The target is a Tudor domain-containing protein from Clytia hemisphaerica.

Target sequence: MLKNGEHVAAIWLQDDGTYSWYLGVICDVYGDHANVSYLKQTDKVGVHWVFPEEVEVQQTSFEQIMASGFEVKYTQSGVRIRCSIEKAFAEELSN

Starting nanobody, numbered sequentially along the chain: QVQLVESGGGLVQPGRSLRLSCAASGYTIRYEFMAWYRQAPGKQRELVASIFSDGTTLYADSVKGRFTISRDNGKNTVYLQMNSLKPEDTAVYYCNVIARNYWGQGTQVTVSS

The predicted pose of the binder on its target:
């Protein structure tokens, strides 16, 4: 099901003990985890994201993956590639 | 070990065309998000074109209609067709795998009378 190039939303524990989710792209898939390249959120609600200048690839357990295979729309803004996901979907992930 | 090698740069007159190639080895680029960047002396690096795993392409406004990015998975290579070249296209052009920190060494394109 999970495959290279697919988008995921993955949950991560923050320093303050709360959980946040992040948008990423699967780089490699293994038996129980994937290497995921994470985007940087540019708004408060999780609709708008960019690929960061310095790539961040993290090993991500399948248990962290909340969703996969959803639609992501890409545009170019200056020197950055920007993307967005559906607002209702981003709000659902935040709940 | 992964390598990206750009080629096809050179010195050309305005209005001419060049085709850049980015050949990957040690790594299959079939499902990768690939990009071409360029950097002129004294300027910041500029994103020129990108091609995504689903075939979607994006272009900087300055090159739309003149440049075309494409991929040949059989050759594990990404191309940048550059038509109607202008002096402002002069730069070192770099191939990049967007989602992973992989860069080529660059190839020089010079557009001058």
């Amino acid at each position: 099901m999970l495959k290279n190039g697919e988008h995921v939303a993955a949950i991560w524990l923050q320093d303050d003990g709360t959980y946040s989710w992040y948008l990423g792209v699967i780089c490699d898939v293994y038996g129980d985890h994937a290497n995921v390249s994470y985007l940087k959120q540019t708004d408060k609600v999780g609709v708008h994201w960019v690929f960061p200048e310095e790539v961040e690839v993290q090993q991500t357990s399948f248990e962290q993956i909340m969703a996969s295979g959803f639609e992501v729309k890409y545009t170019q803004s200056g020197v950055r590639i920007r993307c967005s996901i559906e607002k209702a979907f981003a709000e659902e992930l935040s709940n | 070990q992964v390598q990206l090698v750009e080629s096809g740069g050179g010195l050309v007159q305005p209005g001419r065309s060049l085709r850049l190639s980015c050949a990957a080895s040690g790594y299959t680029i079939r499902y990768e998000f690939m990009a071409w960047y360029r950097q002129a002396p004294g300027k910041q690096r500029e994103l020129v074109a990108s091609i995504f795993s689903d075939g979607t392409t994006l272009y900087a406004d300055s090159v739309k209609g003149r440049f075309t990015i494409s991929r040949d998975n059989g050759k594990n290579t990404v191309y940048l067709q550059m038509n109607s070249l202008k002096p402002e296209d002069t730069a070192v052009y770099y191939c990049n795998v967007i989602a992973r920190n992989y860069w080529g060494q660059g190839t020089q394109v010079t557009v001058s009378s």

Every structure and every effect on binding described here is computed, not measured.

Step 1 makes Phe33→Tyr in the binder's CDR1, and predicted affinity is essentially unchanged. The ring still lies against target Val25, Phe51 and Tyr74, and now also meets Gly5 and His7, hydrogen bonding to His7 and the Gly5 backbone. Those bonds may only repay the cost of taking a hydroxyl out of water. The starting design remains the incumbent, the best so far.

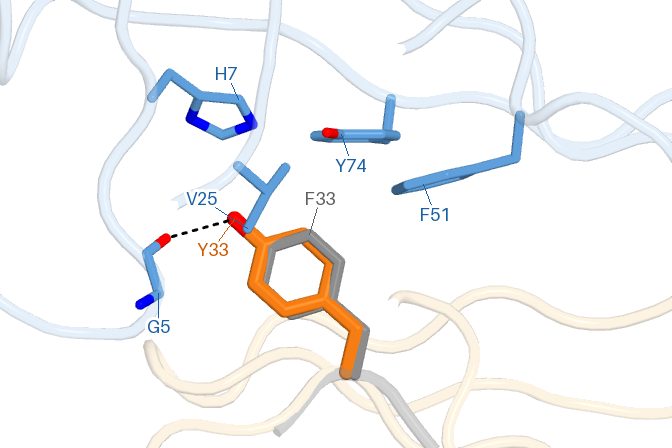
Phe33→Tyr, with the old side chain gray, the new one orange, and target Gly5, His7, Val25, Phe51 and Tyr74 blue. Only one of the repeated predictions is pictured each time, with dashes for its possible hydrogen bonds; some don't hold up in repeat predictions, and the text doesn't count them.

Step 2 tries Phe33→Tyr + Asn101→Gly, and the modelled interaction gets stronger. Tyr33 makes the same contacts as before, while in CDR3 Gly101 all but gives up the asparagine's contact with target Val55. Since the tyrosine alone is neutral, the gain seems to need the glycine, perhaps because it lets the loop relax. Both substitutions are carried forward.

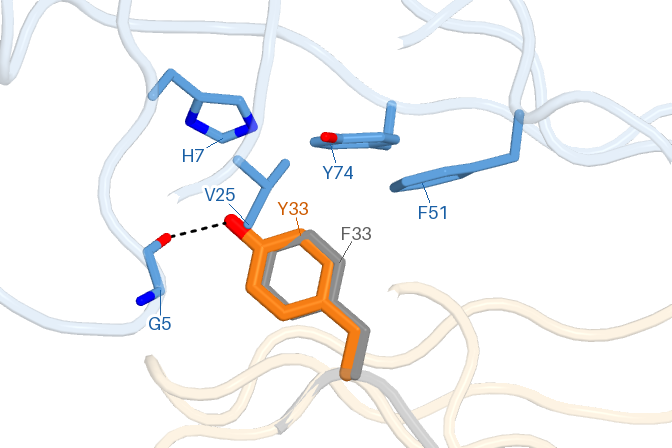
Phe33→Tyr among target Gly5, His7, Val25, Phe51 and Tyr74.

With Tyr33→Arg + Ile98→Val in step 3, predicted affinity decreases sharply. The binder can no longer be placed reliably, so there are no new contacts to read. Arginine would bring a charge into the largely apolar site around target Val25 and Phe51, and valine shortens a CDR3 side chain that rests on target Phe51 and Ile81. Either could be responsible.

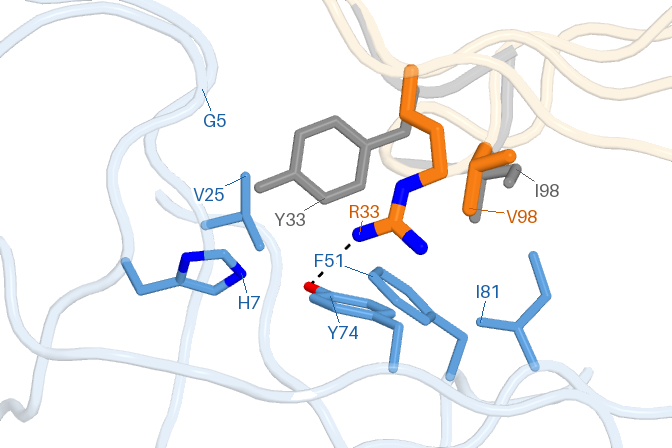
Tyr33→Arg + Ile98→Val with target Gly5, His7, Val25, Phe51, Tyr74 and Ile81.

Step 4, Ser50→Tyr + Ile98→Met, is expected to give a weaker binder. In CDR2, Ser50 hardly reaches target Ile81, whereas tyrosine covers both Ile81 and Tyr74; Met98 keeps the isoleucine's partners. However, binder Tyr33 leaves target Phe51, and framework Leu47 loses its backbone hydrogen bond to target Gln76. The new side chains may nudge the interface out of register.

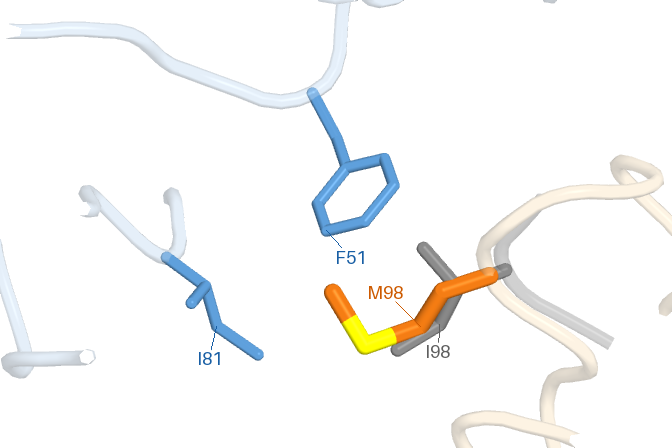
Ile98→Met beside target Phe51 and Ile81.

In step 5, Tyr31→Glu + Tyr33→Arg makes the modelled interaction much weaker, with no dependable binding geometry. CDR1 gives up the ring that leans on target Asn4 as well as the one between target Gly5 and Phe51. Arg33 is shared with step 3, which makes it a suspect, although it is not tested alone.

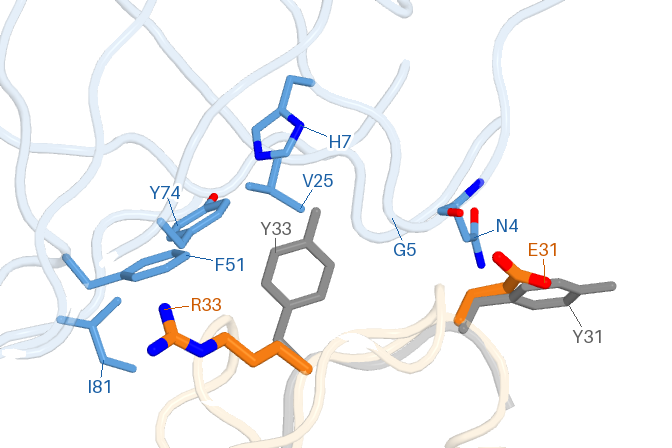
Tyr31→Glu + Tyr33→Arg laid onto the earlier design's pose, near target Asn4, Gly5, His7 and Phe51.

Step 6 brings Phe52→Leu + Leu58→Tyr to CDR2, and predicted affinity decreases steeply. In the incumbent, Phe52 sits on target Tyr74 and Leu58 runs along the target strand from Tyr74 to Gln76. The variant finds no convincing placement, possibly because leucine covers Tyr74 poorly or because tyrosine is too bulky beside that strand.

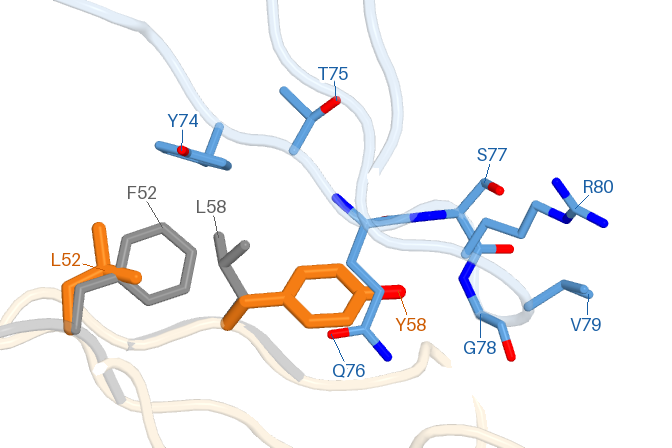
Phe52→Leu + Leu58→Tyr superimposed on the earlier pose, along target Tyr74 to Arg80.

Tyr59→Gln + Ile98→Tyr, in step 7, is expected to yield a far weaker binder. Tyr59 in CDR2 only grazes target Gln76, while Ile98 is seated against target Phe51 and Ile81. Crowding by a large ring at 98 is therefore the likelier cause, but the complex is too uncertain to confirm it.

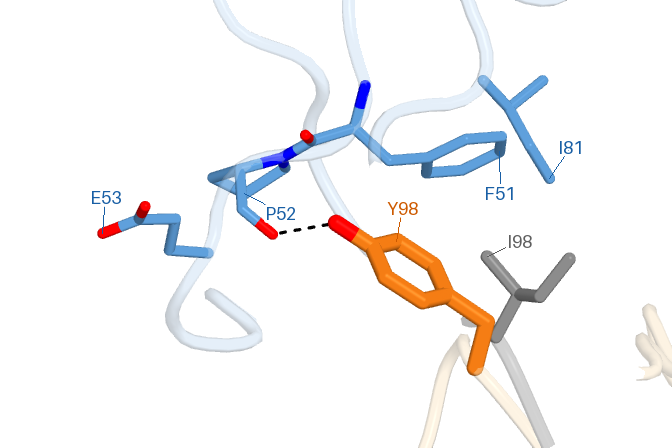
Ile98→Tyr with target Phe51, Pro52, Glu53 and Ile81.

Step 8 is Gly101→Pro, and the modelled interaction gets much weaker, leaving no trustworthy pose. Gly101 has almost no contact with target Val55 to lose, so the cause probably lies in the backbone. Proline restricts the torsions that glycine leaves free and could distort CDR3. The step 2 design is still the incumbent.

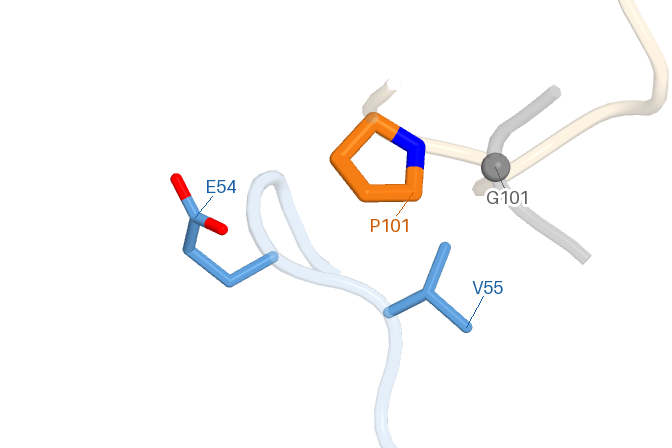
Gly101→Pro laid onto the earlier pose, beside target Glu54 and Val55.

Step 9 places Ala99→Leu in CDR3, and predicted affinity increases greatly. Alanine offers only a backbone hydrogen bond to target Ser37. Leucine keeps that bond and settles against target Val25, Cys27, Ser37 and Phe51, apparently filling a mostly hydrophobic patch that a methyl group cannot reach. That seems to outweigh binder Tyr33 slipping off target Tyr74, and Leu99 joins the incumbent.

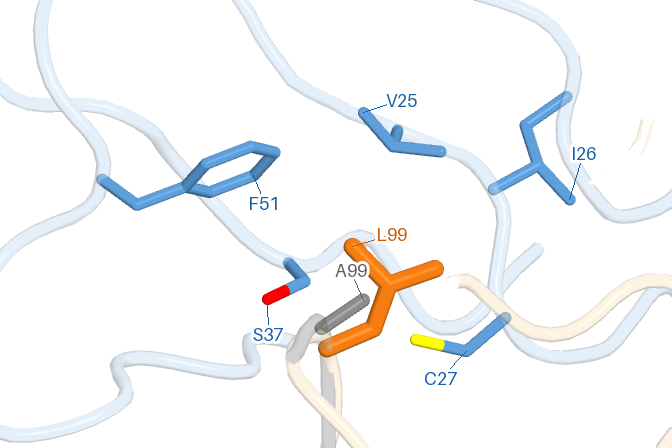
Ala99→Leu among target Val25, Ile26, Cys27, Ser37 and Phe51.

After Tyr33→Leu + Tyr59→Arg in step 10, the modelled interaction is weaker. Leu33 retains target Phe51 but loses Val25 and Gly5, including the backbone hydrogen bond, and Arg59 is as marginal to target Gln76 as the tyrosine it replaces. Binder Phe52 also leaves target Ile81. New framework contacts, Glu46 with target Val79 and Leu47 with target Arg80, evidently do not compensate.

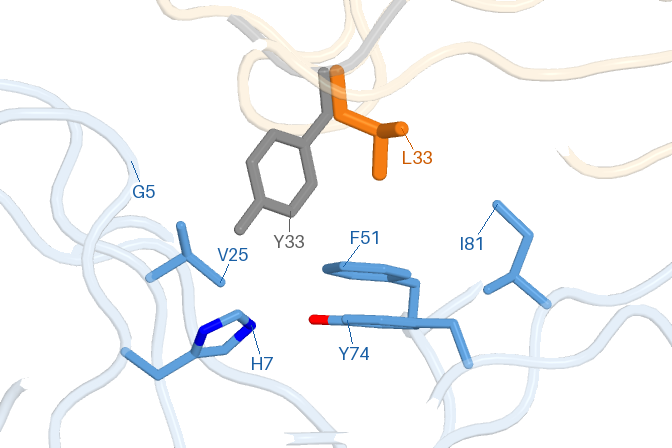
Tyr33→Leu with target Gly5, His7, Val25, Phe51, Tyr74 and Ile81.

Step 11 tests Tyr33→Asn alone, and predicted affinity decreases drastically, with no well-defined complex. Asparagine can form hydrogen bonds, but it is probably too short to reach target Gly5 and too polar to replace a ring against Val25 and Phe51. Given that phenylalanine matches tyrosine in step 1, the ring looks more important than the hydroxyl.

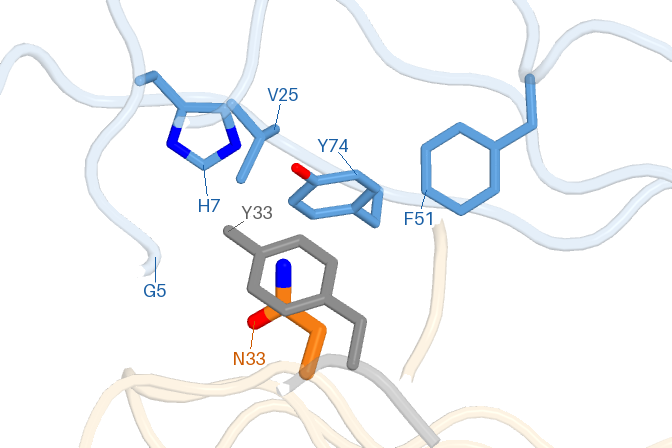
Tyr33→Asn near target Gly5, His7, Val25, Phe51 and Tyr74.

Step 12 combines Ser50→Phe + Phe52→Asn, and the result is expected to be a stronger binder. Phe50 takes on target Tyr74 and Ile81, the former partners of Phe52, while Asn52 stays against Tyr74 and hydrogen bonds to it. Binder Tyr33, Thr56 and Ile98 pick up contacts with target His7, Tyr74 and Ile81 respectively, though Leu47 loses its backbone bond to target Gln76. In effect the ring moves within CDR2, and the smaller residue at 52 may make room for it. The two are carried forward as a pair.

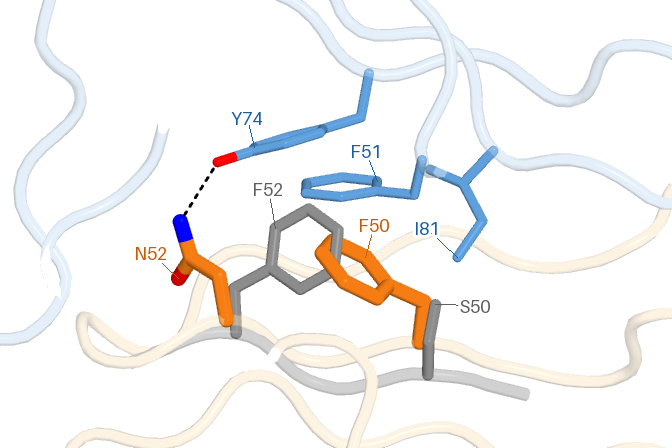
Ser50→Phe + Phe52→Asn beside target Phe51, Tyr74 and Ile81.

With Phe50→Val in step 13, the modelled interaction gets far weaker and the binder's position becomes uncertain. Valine is still hydrophobic but presumably cannot span target Tyr74 and Ile81, and there is no longer a ring at 52 to cover for it.

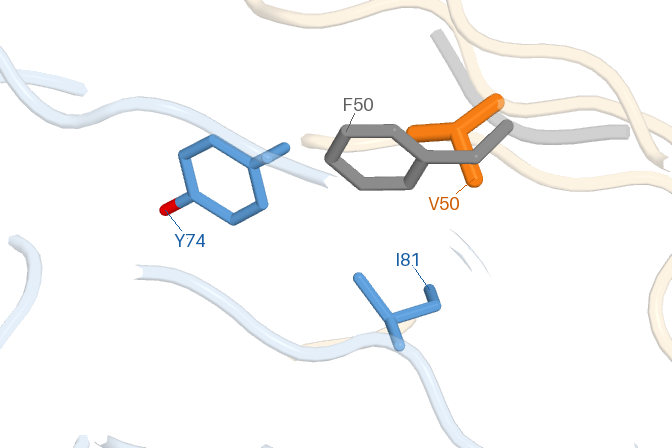
Phe50→Val with target Tyr74 and Ile81.

Step 14 restores starting residues through Tyr33→Phe + Phe50→Ser, and predicted affinity decreases sharply. Phe33 lies against target Phe51, Tyr74 and Ile81, without the hydrogen bonds to Gly5 and His7. Ser50 scarcely meets Ile81, and binder Asn52 and Thr56 both come away from Tyr74. The effects are not separated, but serine at 50 may be tolerable only while Phe52 supplies a ring.

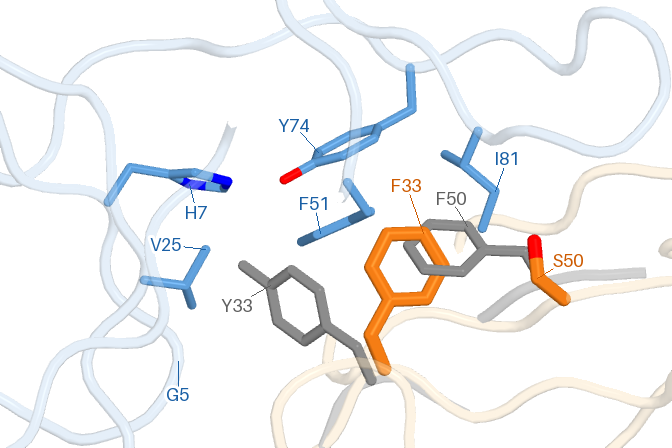
Tyr33→Phe + Phe50→Ser among target Gly5, His7, Val25, Phe51, Tyr74 and Ile81.

Asn52→Phe + Arg100→Tyr, in step 15, is expected to make a much weaker binder. Phe52 touches target Tyr74 without the hydrogen bond, and Phe50 loses that residue, as though the rings compete. In CDR3, Arg100 has a salt bridge to target Asp28 and a hydrogen bond to the Cys27 backbone. Tyrosine contacts target Cys27 and Val57 but replaces those polar links with a neutral hydrogen bond to Asp28. Binder Tyr33 also parts from target His7, and either substitution could account for the decline.

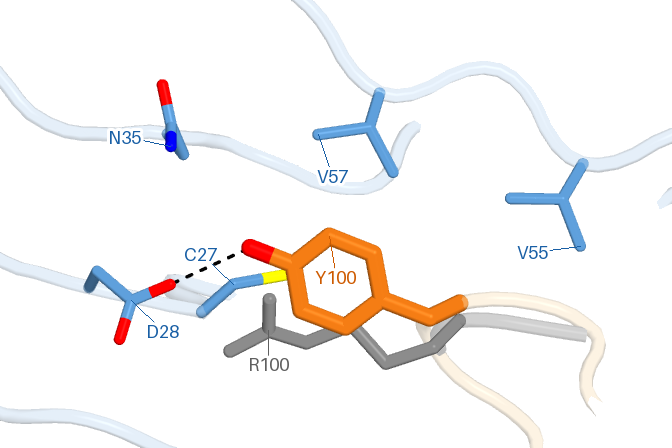
Arg100→Tyr with target Cys27, Asp28, Asn35, Val55 and Val57.

Step 16 makes Phe50→Asp, and predicted affinity decreases greatly, with no credible docking. A short carboxylate against target Tyr74 and Ile81 would sacrifice the ring's packing and bury a charge on an apolar surface.

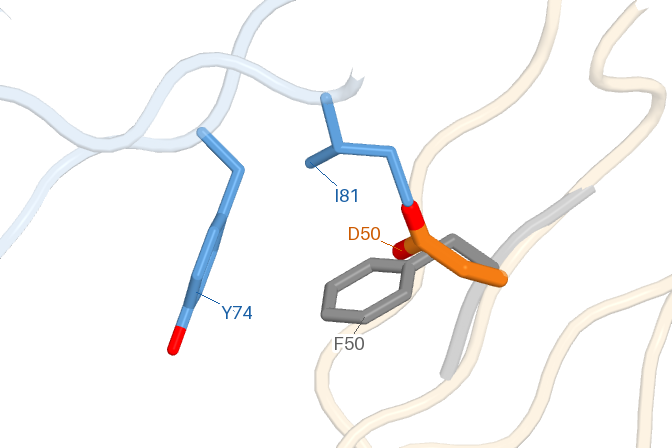
Phe50→Asp superimposed on the earlier pose, next to target Tyr74 and Ile81.

In step 17, Phe50→Tyr + Leu58→Val leaves the modelled interaction far weaker. Tyr50 keeps target Tyr74 and Ile81, while Val58 holds Tyr74 but trades Thr75 and Ile81 for Gln76. Binder Asn52 and Thr56 both lose Tyr74, and the asparagine's hydrogen bond goes too. The added hydroxyl, the shorter side chain at 58, or both may upset this closely fitted cluster.

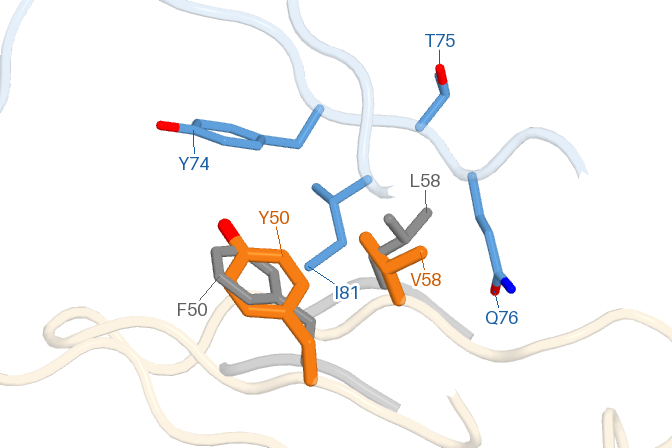
Phe50→Tyr + Leu58→Val beside target Tyr74, Thr75, Gln76 and Ile81.

The best design overall is the incumbent from step 12, which carries Phe33→Tyr + Ser50→Phe + Phe52→Asn + Ala99→Leu + Asn101→Gly. It is expected to be a far stronger binder than the starting nanobody, and its interface is predicted with confidence.

Final sequence: QVQLVESGGGLVQPGRSLRLSCAASGYTIRYEYMAWYRQAPGKQRELVAFINSDGTTLYADSVKGRFTISRDNGKNTVYLQMNSLKPEDTAVYYCNVILRGYWGQGTQVTVSS

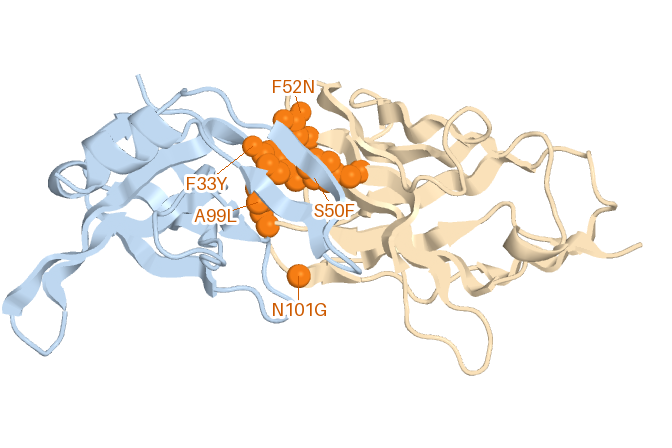
The whole final complex, with the target pale blue, the binder pale orange and the side chains that differ from the start as orange spheres.

The predictions favor a binder that covers the target's hydrophobic surface at Val25, Phe51, Tyr74 and Ile81 and makes polar contacts around its edge. The clearest single gain is leucine at binder position 99, against target Val25, Cys27 and Phe51. Position 33 prefers an aromatic ring, with tyrosine also reaching target Gly5 and His7. Target Tyr74 and Ile81 are best served by Phe50 paired with the small, hydrogen-bonding Asn52, and position 101 does best as a flexible glycine. Binder Leu58, Ile98 and Arg100, the last paired with target Asp28, look worth keeping, although each is changed only alongside another residue.

The predictions disfavor short or charged side chains at 33, valine or aspartate in place of Phe50, and proline at 101. With less certainty, they also argue against large rings at 58 or 98, and against rings at both 50 and 52 together.